# A nanobody against HypA, one side chain at a time

A tryptophan sits on a helix of HypA from Phycisphaerae, its broad ring flanked by glutamate, glutamine and small alanines. HypA is a nickel metallochaperone involved in hydrogenase maturation, and here it is the target of a 120-residue nanobody. Nothing was measured in a lab: every structure and every effect below is computed.

The target: MHEMSLAVDLMELVKRYVPPSAYLMTVTVRIGPMHGVVAEALQWAWSAVRGQSAWPQAKLVIETPPWRLSCPRCGRLWEPATVDEHCTCGSVHADIEGGDEFALVSVEVADSDESVENQPRPEVVGHCGLATVV

The starting nanobody: QVQLQESGGGLVQAGGSLRLSCAASGSLSSTTIMGWYRQAPGKQRELLASILSPSNIYYADSVKDRFTISRDNAKNTVYLQINSLKPEDTAVYYCNSDELSGGTIDDEYWGQGTQVTVSS

Backbone model:
Amino acid sequence: MHEMSLAVDLMELVKRYVPPSAYLMTVTVRIGPMHGVVAEALQWAWSAVRGQSAWPQAKLVIETPPWRLSCPRCGRLWEPATVDEHCTCGSVHADIEGGDEFALVSVEVADSDESVENQPRPEVVGHCGLATVV
Amino acid sequence: QVQLQESGGGLVQAGGSLRLSCAASGSLSSTTIMGWYRQAPGKQRELLASILSPSNIYYADSVKDRFTISRDNAKNTVYLQINSLKPEDTAVYYCNSDELSGGTIDDEYWGQGTQVTVSS
Repeated sequence: MHEMSLAVDLMELVKRYVPPSAYLMTVTVRIGPMHGVVAEALQWAWSAVRGQSAWPQAKLVIETPPWRLSCPRCGRLWEPATVDEHCTCGSVHADIEGGDEFALVSVEVADSDESVENQPRPEVVGHCGLATVV
Repeated sequence: QVQLQESGGGLVQAGGSLRLSCAASGSLSSTTIMGWYRQAPGKQRELLASILSPSNIYYADSVKDRFTISRDNAKNTVYLQINSLKPEDTAVYYCNSDELSGGTIDDEYWGQGTQVTVSS
């Protein structure tokens, strides 16, 4: 299950940055379209994974950046309406740029001793690994 | 607002089976995640099974070969078939729903629970 594997990996990453005594409220992940993730399926996978964790209440927010294309002829970079869109220069070939992000963007926590919002800054990784900006 | 009502619990001999039902007051959709939990006295509530669709079903390892979750959206009902019951399965069983809105789970609903007691 692709979405289940992603949810497990995401939870393991969150565990590296959030102590189990903290009240984890929200996890934000950025997932590029090349992963082929169905958002509802990832939310289901997250609900299963969080239910076995120290944070059964933690919500998942999924950011899905659009496709970006680059033209090998003229170097134009754009967000296409469809994956088949040609460059304005006329080239029928385009490279997919980005689109393979899988990054923990932020976490929102309330510590068991006090309310603390913890939001790591994103660092974009170009493949199916997690990058954390804390 | 969604209200959930569990039924089908009761007293059963070890090795027996029960079918739990969870009726929802609102429509269940393709974006509603339904789950079954249980809680024994003095223990934490544990997730047993959850379902989004026939392709997205989760079972906890402790129950995966004995329990089956299913849903009937036309009847607004989720079922948990619990087979080969053991005394350690004795608990209150709770139904849960998580409504997806804009890719976020904002609304979480729980039933009041149904008691399952497994005698040795």

Numbering is sequential along each chain, with no antibody scheme. The tryptophan is the target's Trp44. Each round makes substitutions in the current lead, the best design so far, and is judged against it.

## CDR2 and the tryptophan

When introduced into this binder, S50I/S55W/I57R/E108D is predicted to impair binding severely. The binder's Ser50, in CDR2, hydrogen-bonds to the target's Trp44, which an isoleucine side chain cannot do. Ser55 and Ile57, also in CDR2, only graze the target, and Glu108 in CDR3 has no stable contact. The variant yields no reliable pose, and the blame cannot be assigned to any one substitution.

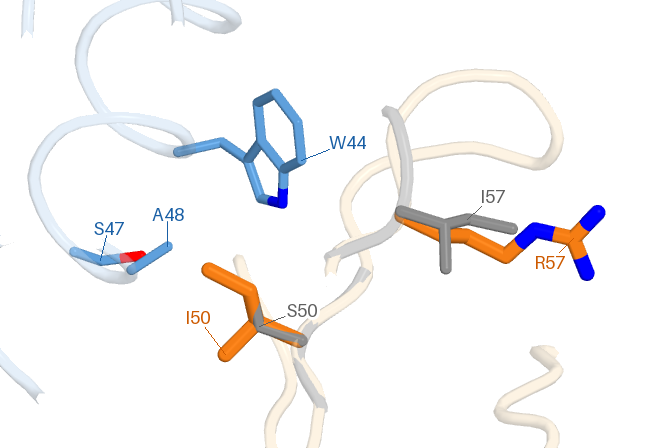
S50I and I57R, laid onto the earlier pose near the target's Trp44, Ser47 and Ala48, with old side chains gray, new ones orange and target residues blue. Only one of the repeated predictions is pictured each time, with dashes for its possible hydrogen bonds; a bond that most other predictions lack is treated as absent in the text.

Once L52M is made, the modelled interaction is undermined. The binder's Leu52, in CDR2, rests against the target's Glu40 and Trp44. Methionine is similarly greasy but unbranched and more flexible, and the complex becomes uncertain, suggesting that shape matters here.

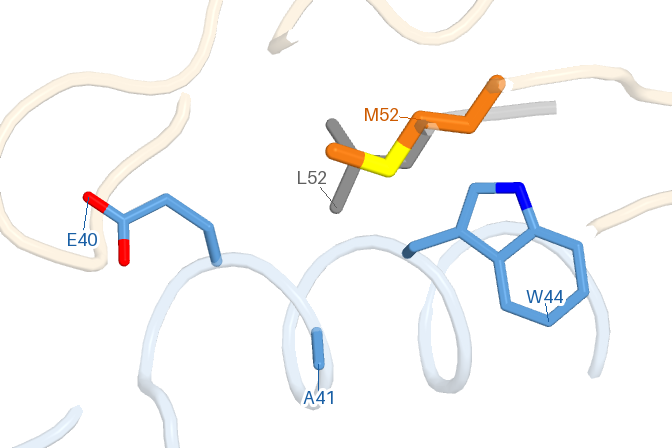
L52M beside the target's Glu40, Ala41 and Trp44.

I57Y is predicted to impair binding. The binder's Ile57 only brushes the target's Trp44, so this slight contact does little to explain why tyrosine leaves no dependable pose.

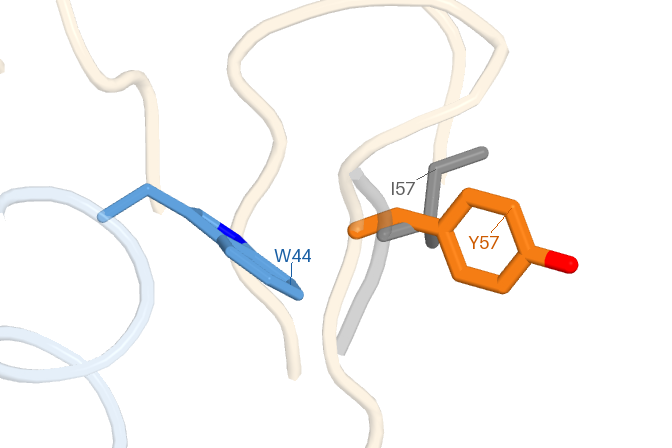
I57Y, laid onto the earlier pose near the target's Trp44.

In this binder, Y58N is expected to weaken binding sharply. The ring of CDR2's Tyr58 lies against the target's Met4, Trp44 and Ala48. Small, polar asparagine presumably cannot cover that nonpolar patch, and no convincing pose emerges. The starting design remains the current lead.

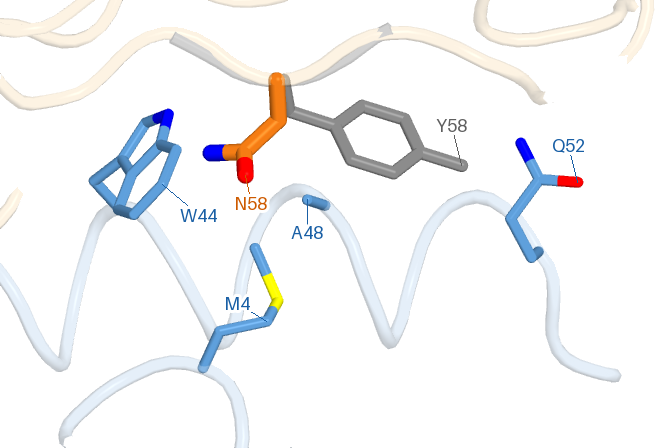
Y58N, laid onto the earlier pose by the target's Met4, Trp44, Ala48 and Gln52.

## The loops along the helix

With L100F made, the predicted interaction is strengthened. The binder's Leu100, in CDR3, meets the target's Glu40 and Gln43, and phenylalanine keeps both while reaching Ala39. A flat ring may cover the carbon stems of these polar residues better. The binder's Gly103 also gains a backbone-to-backbone hydrogen bond with Ile62, on a target strand. L100F is carried forward.

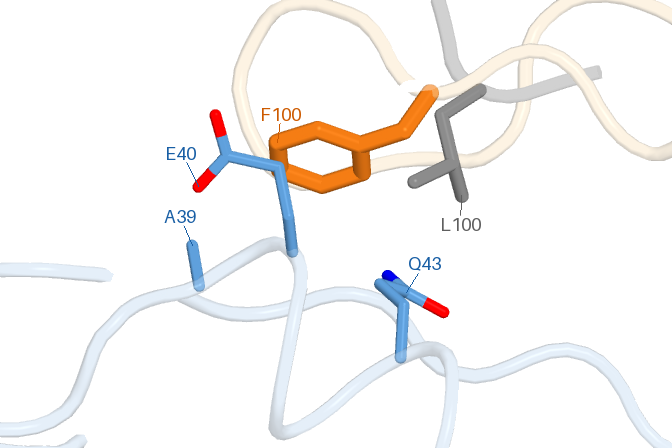
L100F against the target's Ala39, Glu40 and Gln43.

I33V/N56Y/D98E/I105S is predicted to improve binding. In CDR2, Tyr56 retains asparagine's packing and backbone hydrogen bond with the target's Trp44 and extends to Met1 and Ala41, nonpolar neighbors that suit a ring. In CDR1, Val33 stays on Trp44 but gives up the target's Gln43.

In CDR3, Glu98 preserves the salt bridge to the target's Arg50, Ser105 makes only glancing contacts, and Gly103 loses its bond to the target's Ile62. Tyr56 is a plausible contributor to the gain, but it is never tested alone. All four substitutions enter the current lead.

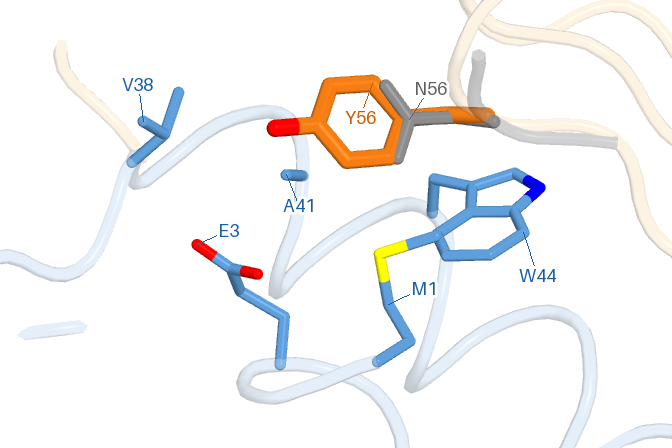
N56Y among the target's Met1, Glu3, Val38, Ala41 and Trp44.

## The CDR2 side chains at positions 50 and 52

When introduced, L52R is predicted to impair binding badly. The binder's Leu52 now nestles against the target's Glu40, Ala41 and Trp44. Arginine could in principle pair with that glutamate, but no trustworthy pose results. A long, charged side chain seems a poor fit for this largely nonpolar spot.

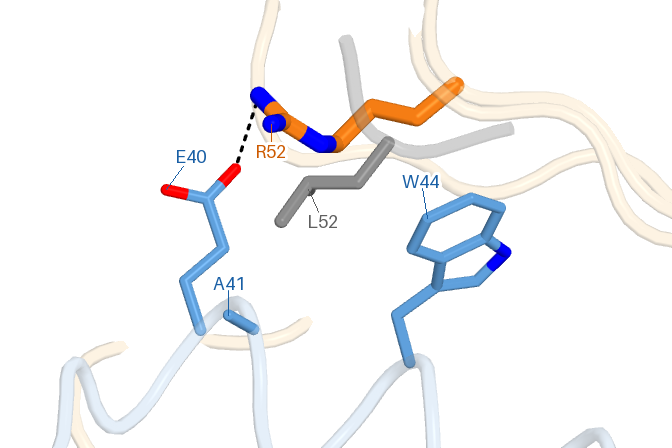
L52R beside the target's Glu40, Ala41 and Trp44.

Once S50Y is made, the computed interaction is deeply undermined. Tyrosine has a hydroxyl, like the binder's Ser50 that bonds to the target's Trp44, but holds it much farther out. The pose becomes unreliable. Both variants with a larger residue here fare poorly, which suggests limited room, though only this one isolates the position.

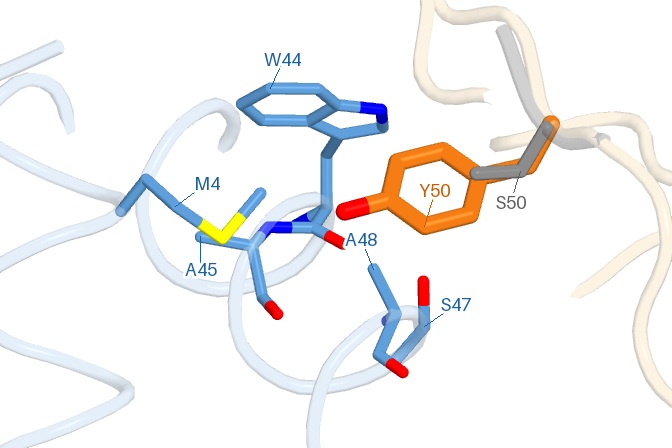
S50Y, laid onto the earlier pose among the target's Met4, Trp44, Ala45, Ser47 and Ala48.

L52P is expected to make little difference to binding. The pose shifts, however. Where leucine touched the target's Glu40, Ala41 and Trp44, proline meets Trp44 and Ser47 and makes a backbone hydrogen bond with Trp44. The binder's Thr31 gains a hydrogen bond to Glu40 and packing on Trp44, while its Val33 leaves the tryptophan. Its framework residue Leu47 trades the target's Ala48 and Gly51 for Pro56. Gains and losses appear to cancel, and the current lead keeps leucine.

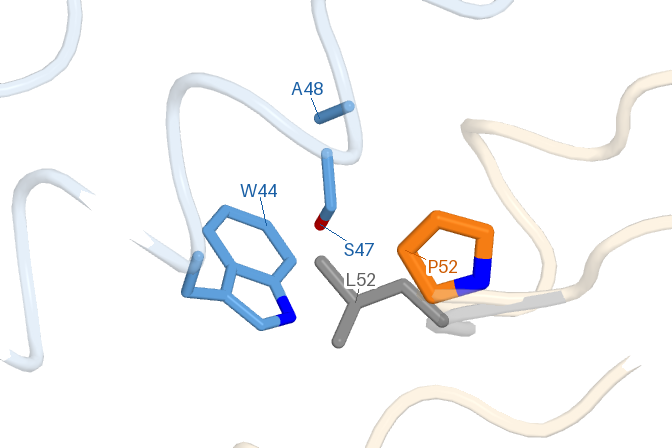
L52P by the target's Trp44, Ser47 and Ala48, with the old binder laid onto the new pose.

In this binder, L52V is expected to impair binding greatly. Valine is shorter than leucine and may fail to span the target's Glu40, Ala41 and Trp44, and no credible pose is found. Among the residues tried, leucine seems best shaped for this arrangement, with proline breaking even in a different one.

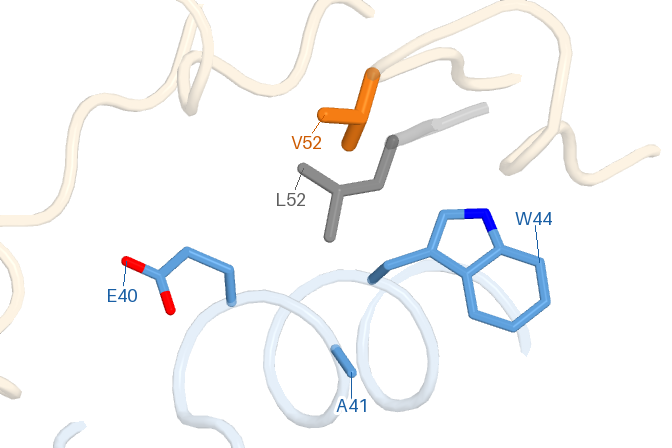
L52V beside the target's Glu40, Ala41 and Trp44.

## Across the three loops

With T31Y made, the modelled interaction is weakened. In CDR1, tyrosine leans on the target's Glu40 just as threonine did, so the extra bulk finds no new partner. The binder's Leu47 also loses touch with the target's Gly51, though that may not account for the whole drop.

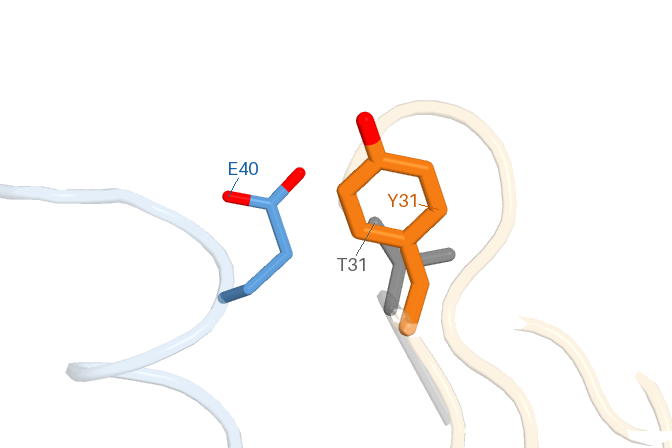
T31Y next to the target's Glu40.

D106W is predicted to impair binding by a wide margin. Asp106, in CDR3, only skims the target's Lys59, whereas tryptophan packs against Thr26, Lys59, Leu60 and Val61. But the pose moves. The binder's Val33 comes off Trp44, and its Leu47 leaves the target's Ala48 and Gly51 for Pro56, while its Tyr56 and Tyr58 pick up Ala48 and Gly51, respectively. The new contacts apparently do not repay the disturbance.

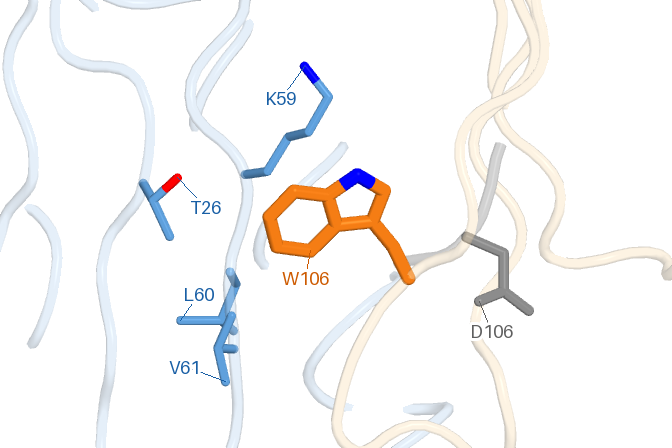
D106W against the target's Thr26, Lys59, Leu60 and Val61.

When introduced, Y58I is predicted to damage binding heavily. In the current lead, the binder's Tyr58 covers the target's Trp44 and Ala48 and hydrogen-bonds to its Gln52. Isoleucine offers neither ring nor hydroxyl, and the pose is no longer dependable. Together with Y58N, this suggests that neither polarity nor greasiness alone can replace tyrosine.

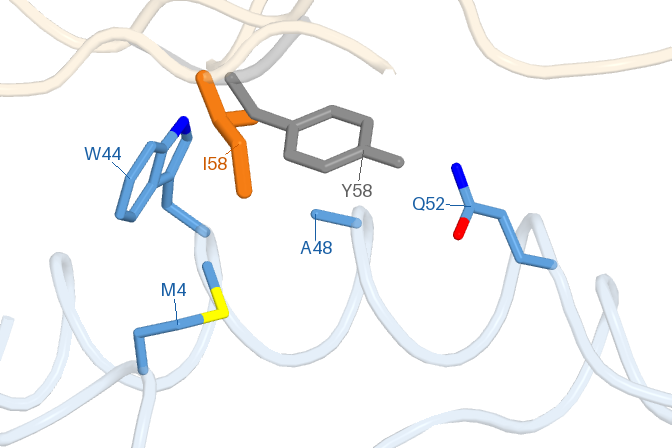
Y58I, laid onto the earlier pose by the target's Met4, Trp44, Ala48 and Gln52.

## The target's strand and the outlying loop positions

Once L28I/T104R is made, the computed interaction is strengthened. Position 28, in CDR1, has no lasting contact before or after. In CDR3, Thr104 only grazed the target's Gln43, while arginine lies against its Val61, probably using its long carbon stem. The binder's Gly103 regains its backbone bond to the target's Ile62. The contacts point toward Arg104, but the substitutions are not separated, and both are kept.

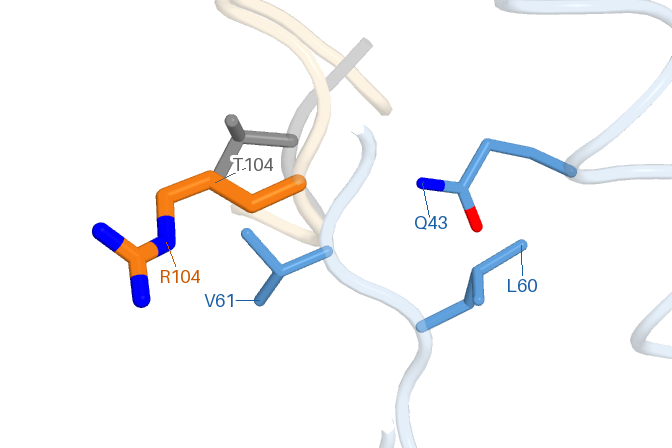
T104R near the target's Gln43, Leu60 and Val61, with the old binder laid onto the new pose.

I51F/S55I is expected to impair binding severely. In CDR2, Ile51 and Ser55 make only faint contact with the target's Trp44 and Met1, respectively, and the variant has no reliable pose. Bulkier side chains might distort the loop, but the contacts do not show a cause.

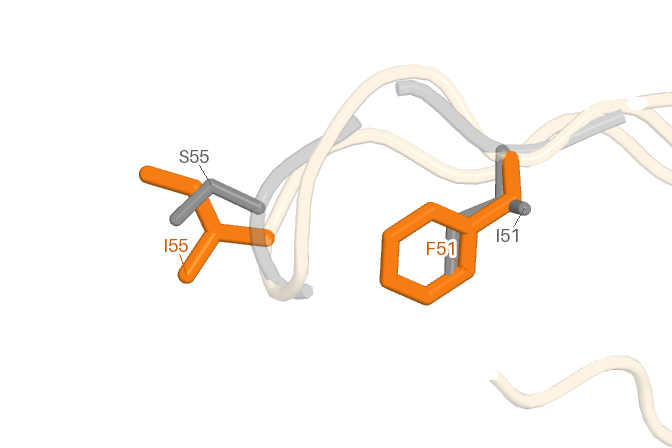
I51F/S55I, laid onto the earlier pose, with no target residue close enough to be drawn.

In this binder, D106I is predicted to improve binding. By now the binder's Asp106 has no steady contact with the target, and neither does isoleucine, so contacts do not explain the gain. Losing the charge is unlikely to be the whole story, since D106W removes it too. The substitution is kept.

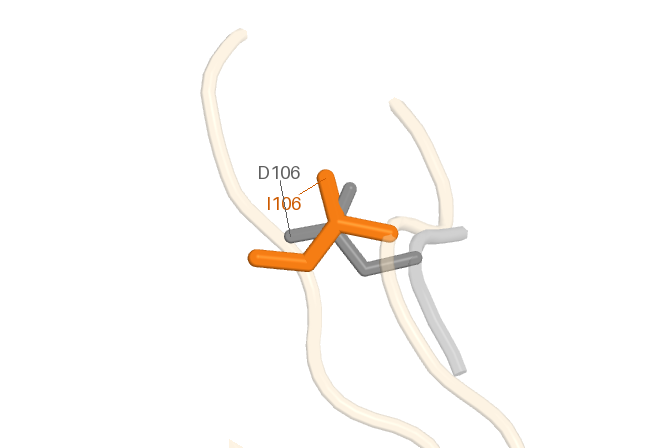
D106I, with no target residue close enough to be drawn.

## What HypA asks of a binder

The best design carries L28I/I33V/N56Y/D98E/L100F/T104R/I105S/D106I. It has a confidently modelled interface and is predicted to bind far better than the start.

Its sequence: QVQLQESGGGLVQAGGSLRLSCAASGSISSTTVMGWYRQAPGKQRELLASILSPSYIYYADSVKDRFTISRDNAKNTVYLQINSLKPEDTAVYYCNSEEFSGGRSIDEYWGQGTQVTVSS

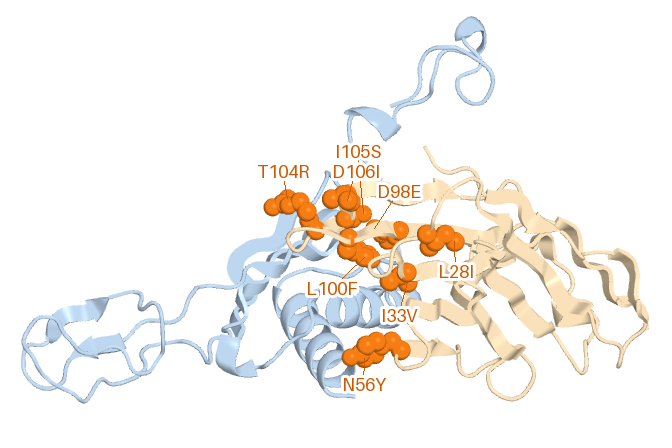
The final complex, with the target pale blue, the binder pale orange and side chains that differ from the start as orange spheres.

The predictions favor a close-fitting collar around the target's Trp44. On the binder, that means a small hydrogen-bonding serine at 50, leucine at 52, and a tyrosine at 58 that also reaches the target's Gln52. Val33 and Tyr56, which arrived as part of a group, complete the collar, and compact Thr31 sits beside the target's Glu40.

CDR3 holds the other side. The binder's Phe100 rests on the target's Gln43, its Gly103 makes backbone bonds with Gln43 and Ile62, and its Arg104 lies on Val61. Acidic side chains meet the target's positive charges in the final model: Glu98 pairs with Arg50 and Lys59, and Glu108 with Lys59.

The predictions argue against bulk at binder positions 31, 50 and 57, against methionine, arginine or valine at 52, and against losing the ring at 58. At 106 they favor isoleucine and reject tryptophan, whose added contacts come with a shifted grip on Trp44.